The target is the DNA-binding protein HU from Bacillota: MNKKELVEIVSVKHDLTKKEADILVDTVFDTMIETMMNGEKVLISGFGTFKVNERKARKGVSPKTKEAILIPESRTITFKPSNKLKDAMN

Our starting binder is an antibody Fv: VH: EVQLVQSGAEVKKPGSSVKVSCKASGGSFRNSAISWVRQAPGQGLEWMGVIILIEGYINYAQKFQGRVTITADESTSTAYMELSSLRSEDTAVYYCARVLLGGYFRMYWGQGTLVTVSS VL: NFMLTQPHSVSESPGKTVTISCTRSSGGSGVLNVQWYQQRPGSAPTTVIYENKRRPSGVPDRFSGSIDSSSNSASLTISGLKTEDEADYYCQSVQFSRMILVFGGGTKLTVL

Backbone model:
């Protein structure tokens, strides 16, 4: 399932135009993205938690060249399913 | 270090097309979101569209839909913006701007390309 | 879709502090992700603040950014103003689901 398909389901189930449903779906995901970009977790009860892990810039060694390099700051996102979601899948 | 180097200034006649290049260095080119932004004389910054190579995603601003084409060549690490059916109001400096995906939203700008549309 | 509104111009004396506002019209939860660009005449924009308050390497710490979720706004603050700070300043945010860049109209900073 992609975003377009999700929008179509929301449109049909809630008697919305595709444009109205598209705006609502965009708002949900944009809000989640903005929250995580600010370093805050997103917890959806019954679904799971998106956690943000930040790494500071640091000195390292290139695995390829073995020379000293600067490793830039970065972020990763991890998802932990809720117990309710895990139980539903079994 | 991330750098973006654009092609040189161009003078074009109304009704013609222009294609501006943007060569990127630093970081993975494929892991980039590259936007095109223009600025008419004395005016603000106007977003034209974006290409995200790793996702195969392209989005154009509605104002330019049907006239703008954004492409990229991974072998040369170069993005392109082509604007067709040029008018005098298309006279502007055209910028490419790049964000490396998977990190913070930190935008790097090309030096700009002046496109002058005159009869 | 949303718009970003900035004052057209601001001015202040060298050594003083100026704040440039950027207000988002609608469409958000109050969570903001705002970049700030400096553009000197005849030059390309350069990033002075990204993701609300982060400074790129080489940007002086007298440049700072903040957000106010209750007013759906962001601010760029420049302390210890120098004549070289005279430039146009743009705020920018992103509609991430479509990767649309939204720019404010720009603010001309005059240092007198």
């Amino acid at each position: 399932m992609n975003k377009k398909e999700l929008v179509e389901i929301v449109s049909v189930k809630h008697d919305l135009t595709k444009k109205e449903a598209d705006i609502l779906v965009d708002t949900v995901f944009d809000t989640m993205i903005e929250t995580m970009m600010n370093g805050e977790k997103v917890l959806i009860s019954g679904f799971g938690t998106f956690k943000v892990n930040e790494r500071k810039a640091r000195k390292g060694v290139s695995p390829k060249t073995k020379e000293a390099i600067l490793i830039p700051e970065s972020r990763t996102i991890t998802f932990k399913p809720s117990n309710k979601l895990k139980d539903a899948m079994n | 270090e991330v750098q973006l180097v654009q092609s040189g200034a161009e003078v074009k006649k109304p009704g013609s097309s222009v294609k501006v290049s943007c060569k990127a260095s630093g970081g993975s080119f494929r892991n980039s979101a590259i936007s095109w932004v223009r600025q008419a004389p004395g005016q603000g910054l106007e977003w034209m569209g974006v290409i995200i190579l790793i996702e195969g995603y392209i989005n154009y601003a509605q104002k330019f839909q049907g006239r703008v084409t954004i492409t990229a060549d991974e072998s040369t690490s170069t993005a392109y913006m082509e604007l067709s059916s040029l008018r005098s109001e298309d006279t502007a400096v055209y910028y490419c701007a790049r964000v490396l995906l998977g990190g913070y939203f930190r935008m790097y700008w090309g030096q700009g390309t002046l496109v002058t549309v005159s009869s | 879709n949303f718009m970003l509104t900035q004052p057209h111009s601001v001015s202040e004396s060298p050594g003083k502090t100026v704040t440039i506002s950027c207000t988002r019209s609608s469409g958000g939860s109050g969570v903001l992700n705002v970049q700030w660009y400096q553009q000197r005449p005849g030059s390309a924009p350069t990033t002075v603040i990204y993701e609300n308050k982060r400074r790129p390497s080489g940007v002086p710490d007298r440049f700072s950014g903040s957000i106010d979720s209750s007013s759906n706004s962001a601010s760029l603050t420049i302390s210890g103003l120098k004549t070289e700070d005279e430039a146009d300043y743009y705020c920018q945010s992103v509609q991430f689901s479509r990767m649309i860049l939204v720019f404010g109209g720009g603010t001309k900073l005059t240092v007198l």

We number sequentially along each chain, marking antibody residues H: for heavy or L: for light and leaving target residues unprefixed. The site has a helical stretch where acidic Asp22, Asp26, Asp30 and Glu34 accompany hydrophobic Ile33 and Met37 and polar Asn38. A second patch comprises Glu54, Glu73 and Arg75. Light-chain loops reach both regions, while CDR-H3 meets the second. Every structure here is predicted, and every outcome is computed from those predictions rather than measured.

## Variant 1: H:Y104L and L:R98G

H:Tyr104 rests against Glu73, Ser74 and Arg75, while L:Arg98 forms salt bridges with Asp22 and Asp26, close to Lys3. Changing them to leucine and glycine is disfavored by the calculation, so the start remains the running best. No reliable pose emerges. Losing the salt bridges may matter, but the two changes cannot be separated here.

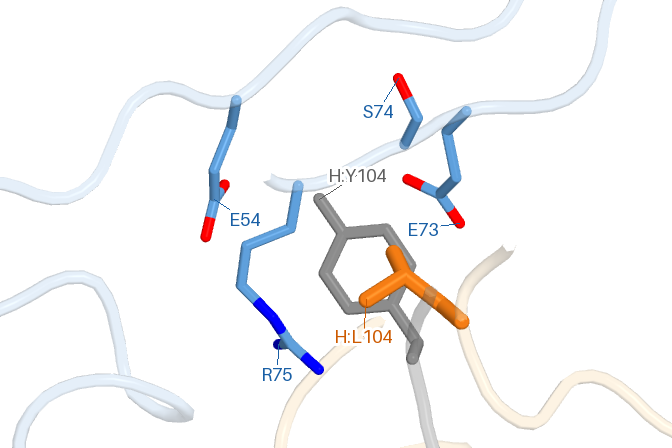
H:Y104L beside Glu54, Glu73, Ser74 and Arg75, with the old side chain gray, the new one orange and target residues blue. Throughout, dashed lines are the polar contacts of just the one model drawn; the discussion ignores those that don't recur across predictions.

## Variant 2: L:N33F

In CDR-L1, L:Asn33 only grazes Met37. The calculation favors phenylalanine here, and we carry it forward. The ring packs against Met37, probably giving that hydrophobic side chain a better partner, although L:Phe96 loses its backbone hydrogen bond to Asp30.

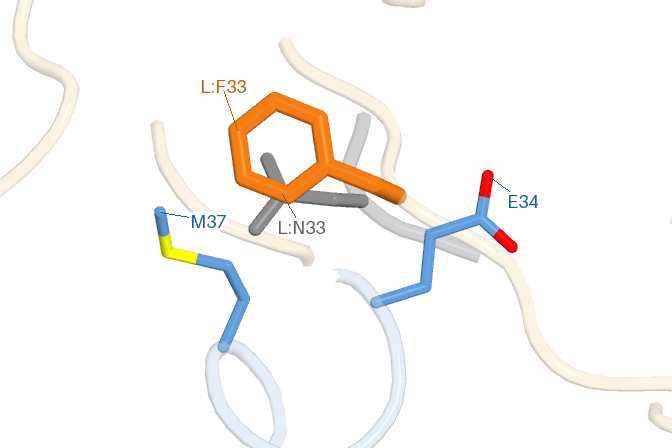
L:N33F with Glu34 and Met37.

## Variant 3: H:Y104L

Now leucine alone replaces H:Tyr104, which lies against Glu73, Ser74 and Arg75 and hydrogen-bonds to the Ser74 backbone. The calculation is essentially indifferent, and tyrosine stays. Leucine packs only against Glu73; the H:Gly103 backbone bond to Arg75 and the packing of L:Ser97 against Asp26 also disappear. This tolerance points toward L:R98G as the liability in variant 1, though the backgrounds differ.

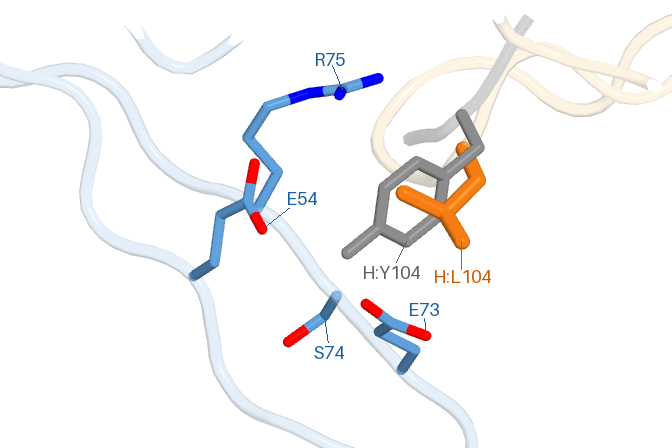
H:Y104L with Glu54, Glu73, Ser74 and Arg75.

## Variant 4: L:E51F

L:Glu51, in CDR-L2, makes a salt bridge with Arg75. Phenylalanine in its place is strongly disfavored, so we keep glutamate. The variant cannot be placed with confidence, plausibly because a bulky neutral ring leaves Arg75 without this countercharge.

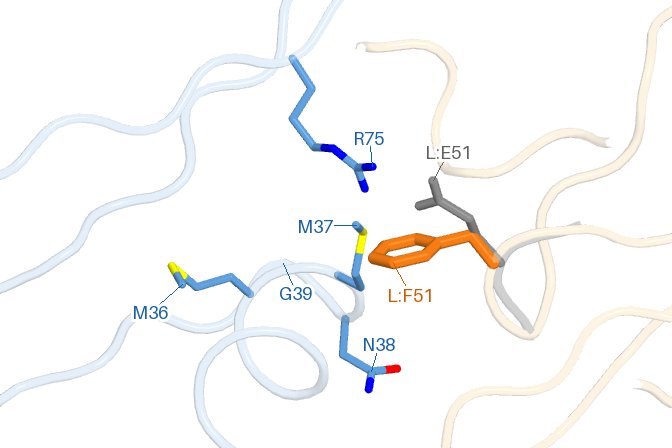
L:E51F laid onto the earlier design's pose, near Met37, Asn38 and Arg75.

## Variant 5: L:L32Q and L:S97T

L:Leu32 hydrogen-bonds to Asn38 through its backbone. In CDR-L3, L:Ser97 hydrogen-bonds to Asp26 and Asp30 and leans on Asp26. Glutamine and threonine together are favored by the calculation, and both enter the running best.

L:Gln32 keeps the backbone bond. L:Thr97 retains the hydrogen bonds while packing against Phe29 and Asp30, and L:Phe96 regains its backbone bond to Asp30. Threonine's extra methyl may improve the fit, but neither change can take the credit alone.

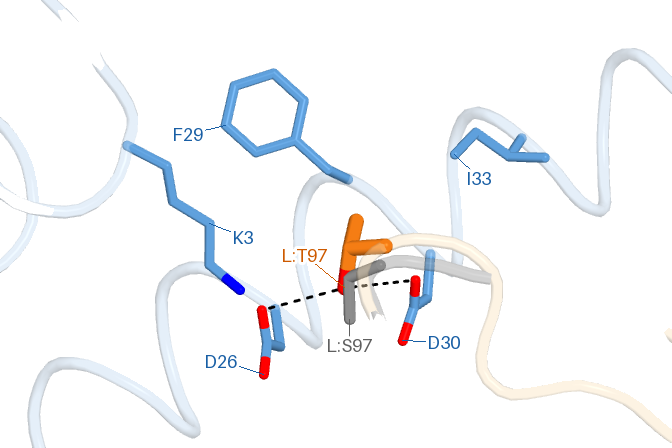
L:S97T with Asp26, Phe29, Asp30 and Ile33.

## Variant 6: H:Y104E

H:Tyr104 now hydrogen-bonds to Glu73 and packs against Glu73 and Arg75. The calculation heavily disfavors glutamate here, and the running best stands. There is no dependable pose to inspect, but repulsion from Glu54 and Glu73 may outweigh any attraction to Arg75.

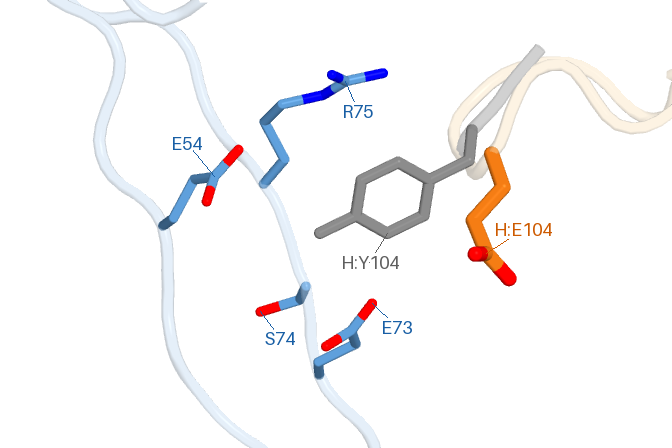
H:Y104E laid onto the earlier design's pose, near Glu54, Glu73 and Arg75.

## Variant 7: L:V31I

L:Val31 of CDR-L1 sits against Glu34, and isoleucine lengthens it by one carbon. This change is sharply disfavored, and we leave it behind. The prediction settles on no convincing arrangement. Space may be tight beside the helix, though we have no contacts to confirm that.

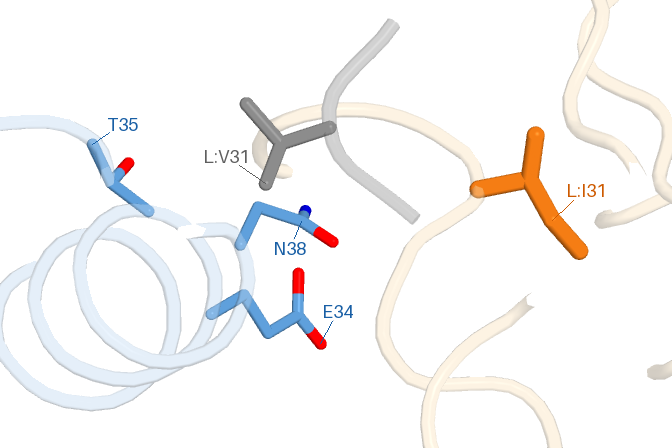
L:V31I laid onto the earlier design's pose, near Glu34, Thr35 and Asn38.

## Variant 8: L:F96W

In CDR-L3, L:Phe96 covers Ile33, Glu34 and Met37, with its backbone bonded to Asp30. Tryptophan comes out about level, so phenylalanine remains. The larger ring covers the same residues but the backbone bond goes. Elsewhere, H:Tyr104 gains a hydrogen bond to Glu54, and L:Arg54 no longer sits close to the like-charged Arg75. Either aromatic seems to serve this patch.

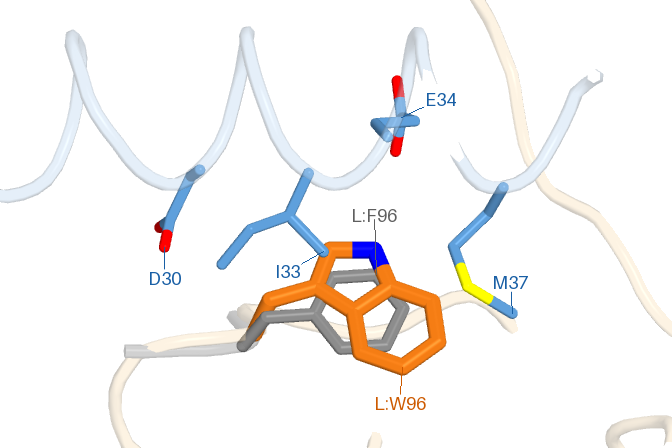
L:F96W with Asp30, Ile33, Glu34 and Met37.

## Variant 9: L:V31S

We return to L:Val31, resting against Glu34, and substitute serine. The calculation favors it, giving a new running best. Serine also packs against Glu34, so the contacts do not explain the gain. A small polar residue may simply sit more comfortably beside this polar surface.

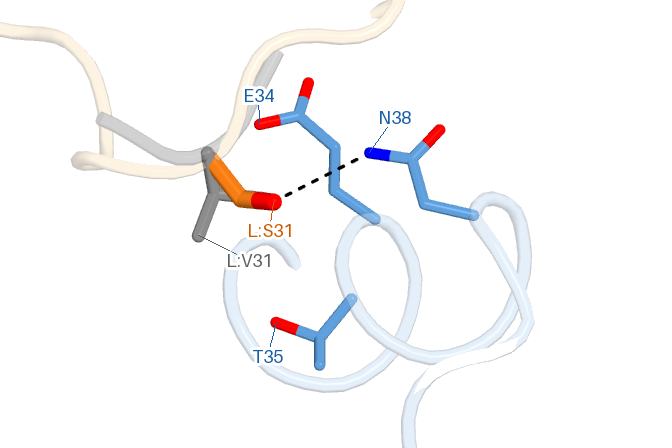
L:V31S with Glu34, Thr35 and Asn38.

## Variant 10: L:R98K

L:Arg98, in CDR-L3, pairs with Asp22 and Asp26 while lying near the positive Lys3. Lysine is favored in its place and is carried forward. Both salt bridges persist, as does the proximity to Lys3. Perhaps the slimmer charged group fits better, but the contacts show no distinction.

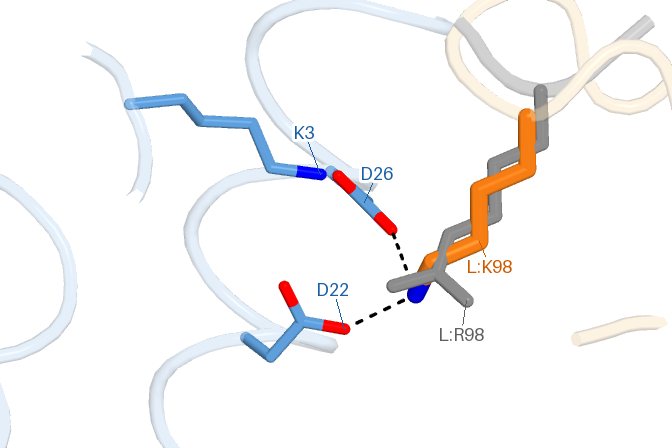
L:R98K with Lys3, Asp22 and Asp26.

## Variant 11: L:F96L and L:K98R

Leucine replaces L:Phe96 over Ile33, Glu34 and Met37, and arginine replaces L:Lys98 at Asp22 and Asp26. The pair is disfavored by a wide margin, and neither is kept. No trustworthy pose results. We know arginine trails lysine, and losing the aromatic surface may add a cost, but that change is not isolated.

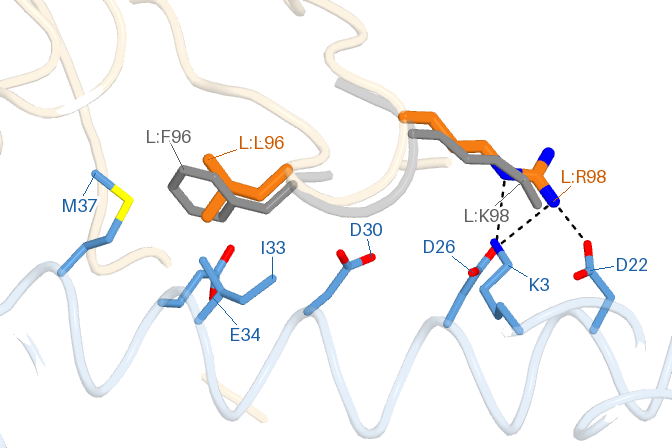
L:F96L and L:K98R with Asp22, Asp26, Ile33, Glu34 and Met37.

## Variant 12: L:S31Y and L:F33Y

In the running best, L:Ser31 only brushes Glu34, Thr35, Asn38 and Glu40, while L:Phe33 lies against Glu34 and Met37. Tyrosine at both positions is strongly disfavored, and we keep neither. The binding geometry is uncertain. Crowding at L:31 would fit the isoleucine result, although a new hydroxyl near Met37 could also contribute.

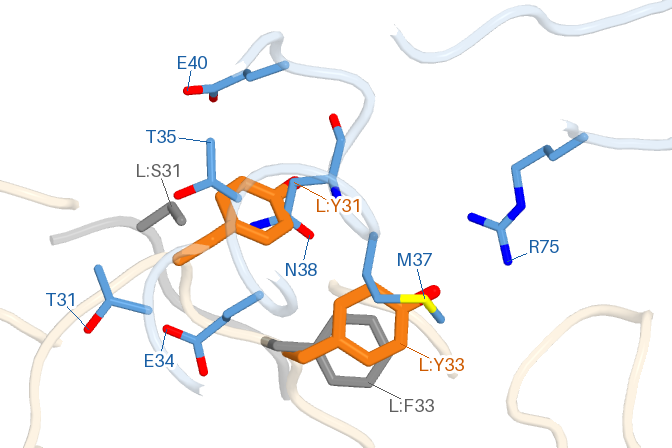
L:S31Y and L:F33Y laid onto the earlier design's pose, near Glu34, Thr35, Met37 and Asn38.

## Variant 13: H:M107I

H:Met107, in CDR-H3, has no consistent contact with the target. The calculation has no real preference between it and isoleucine, so methionine stays. Isoleucine makes no lasting contact either, which probably explains the tie.

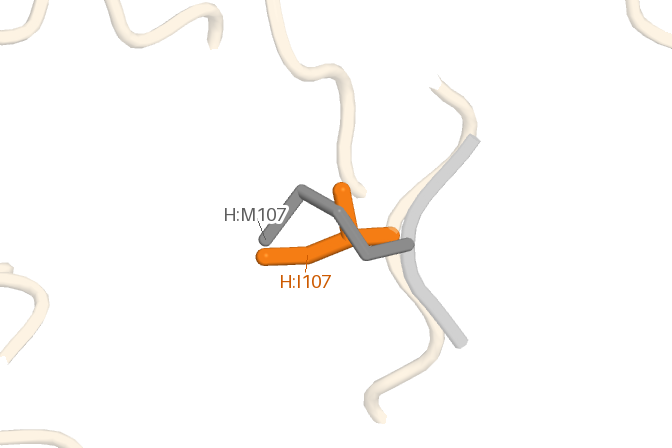
H:M107I, with no target residue close enough to be drawn.

## Variant 14: H:Y104G and L:K98R

H:Tyr104 hydrogen-bonds to Glu54 and Glu73 and packs against Glu73 and Arg75; L:Lys98 pairs with Asp22 and Asp26. With glycine and arginine in their places, the variant is heavily disfavored and the running best holds.

Arginine preserves its salt bridges, but glycine scarcely reaches Arg75, and L:Arg54 loses its salt bridge to Glu54. Emptying H:104 may loosen this patch, compounding the return to arginine, though we cannot apportion the loss.

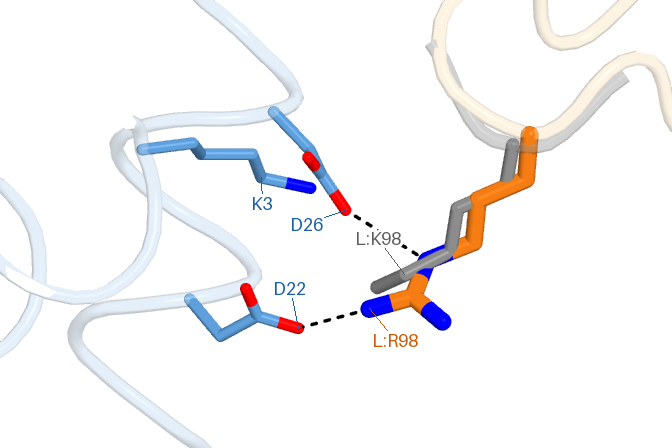
L:K98R with Lys3, Asp22 and Asp26.

## Variant 15: H:Y104P

Proline now replaces H:Tyr104, with its contacts to Glu54, Glu73 and Arg75. It is neither favored nor disfavored, and tyrosine is retained. Proline packs against Glu73, while tyrosine's hydrogen bonds and the L:Arg54 bridge to Glu54 vanish. Those bonds therefore look dispensable; as with leucine, an uncharged side chain against Glu73 may suffice.

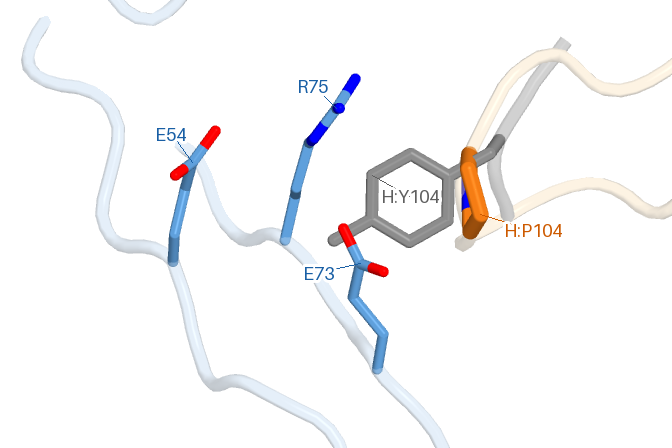
H:Y104P with Glu54, Glu73 and Arg75.

## Variant 16: L:S31T

L:Ser31, in glancing contact with Glu34, Thr35, Asn38 and Glu40, becomes threonine. The calculation rates the two about equally, so serine stays. Threonine hydrogen-bonds to Glu34 and packs against it without a clear benefit, suggesting that either small hydroxyl side chain suits this position.

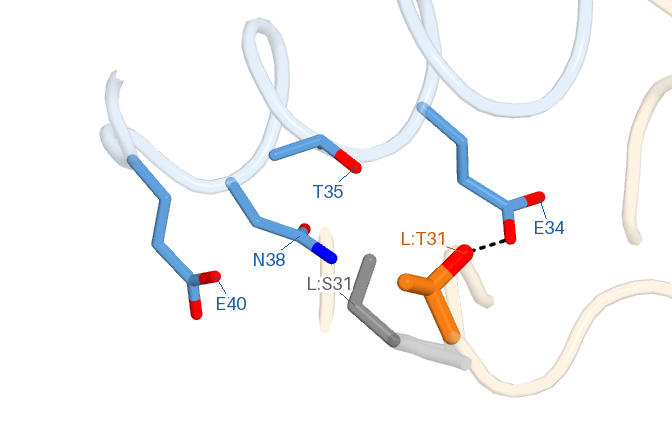
L:S31T with Glu34, Thr35, Asn38 and Glu40.

## The design and its target

The overall best is variant 10: VH: EVQLVQSGAEVKKPGSSVKVSCKASGGSFRNSAISWVRQAPGQGLEWMGVIILIEGYINYAQKFQGRVTITADESTSTAYMELSSLRSEDTAVYYCARVLLGGYFRMYWGQGTLVTVSS VL: NFMLTQPHSVSESPGKTVTISCTRSSGGSGSQFVQWYQQRPGSAPTTVIYENKRRPSGVPDRFSGSIDSSSNSASLTISGLKTEDEADYYCQSVQFTKMILVFGGGTKLTVL

It carries L:V31S, L:L32Q, L:N33F, L:S97T and L:R98K. The calculation strongly favors it over the start, although confidence in its predicted interface is only moderate.

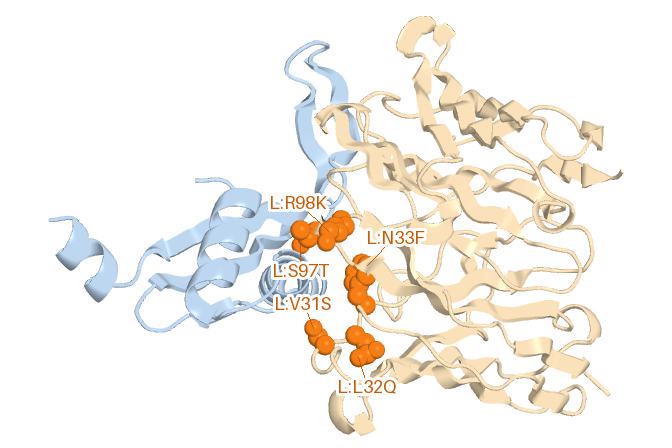
The whole final complex, with the target pale blue, the binder pale orange and side chains that differ from the start as orange spheres.

So what does HU want from a binder? Along the helix, the predictions favor a positive charge at L:98 facing Asp22 and Asp26, with lysine ahead of arginine. They favor aromatic cover around Met37, from phenylalanine at L:33 and phenylalanine or tryptophan at L:96, and a small polar residue at L:31. L:Thr97, bonded to Asp30, and L:Gln32, whose backbone meets Asn38, are favored as a pair.

At the second patch, the predictions favor keeping L:Glu51 opposite Arg75 and an uncharged side chain at H:104 against Glu73, where tyrosine, leucine and proline all serve. L:Arg24 pairs with Glu34, L:Asn52 with Asn38, and L:Arg54 with Glu54 and Glu73, but these positions remain untested.

The predictions argue against an acid at H:104, phenylalanine at L:51 and extra bulk at L:31. Less certainly, because they appear only in paired changes, they also argue against glycine at H:104 or L:98, leucine at L:96 and tyrosine at L:33.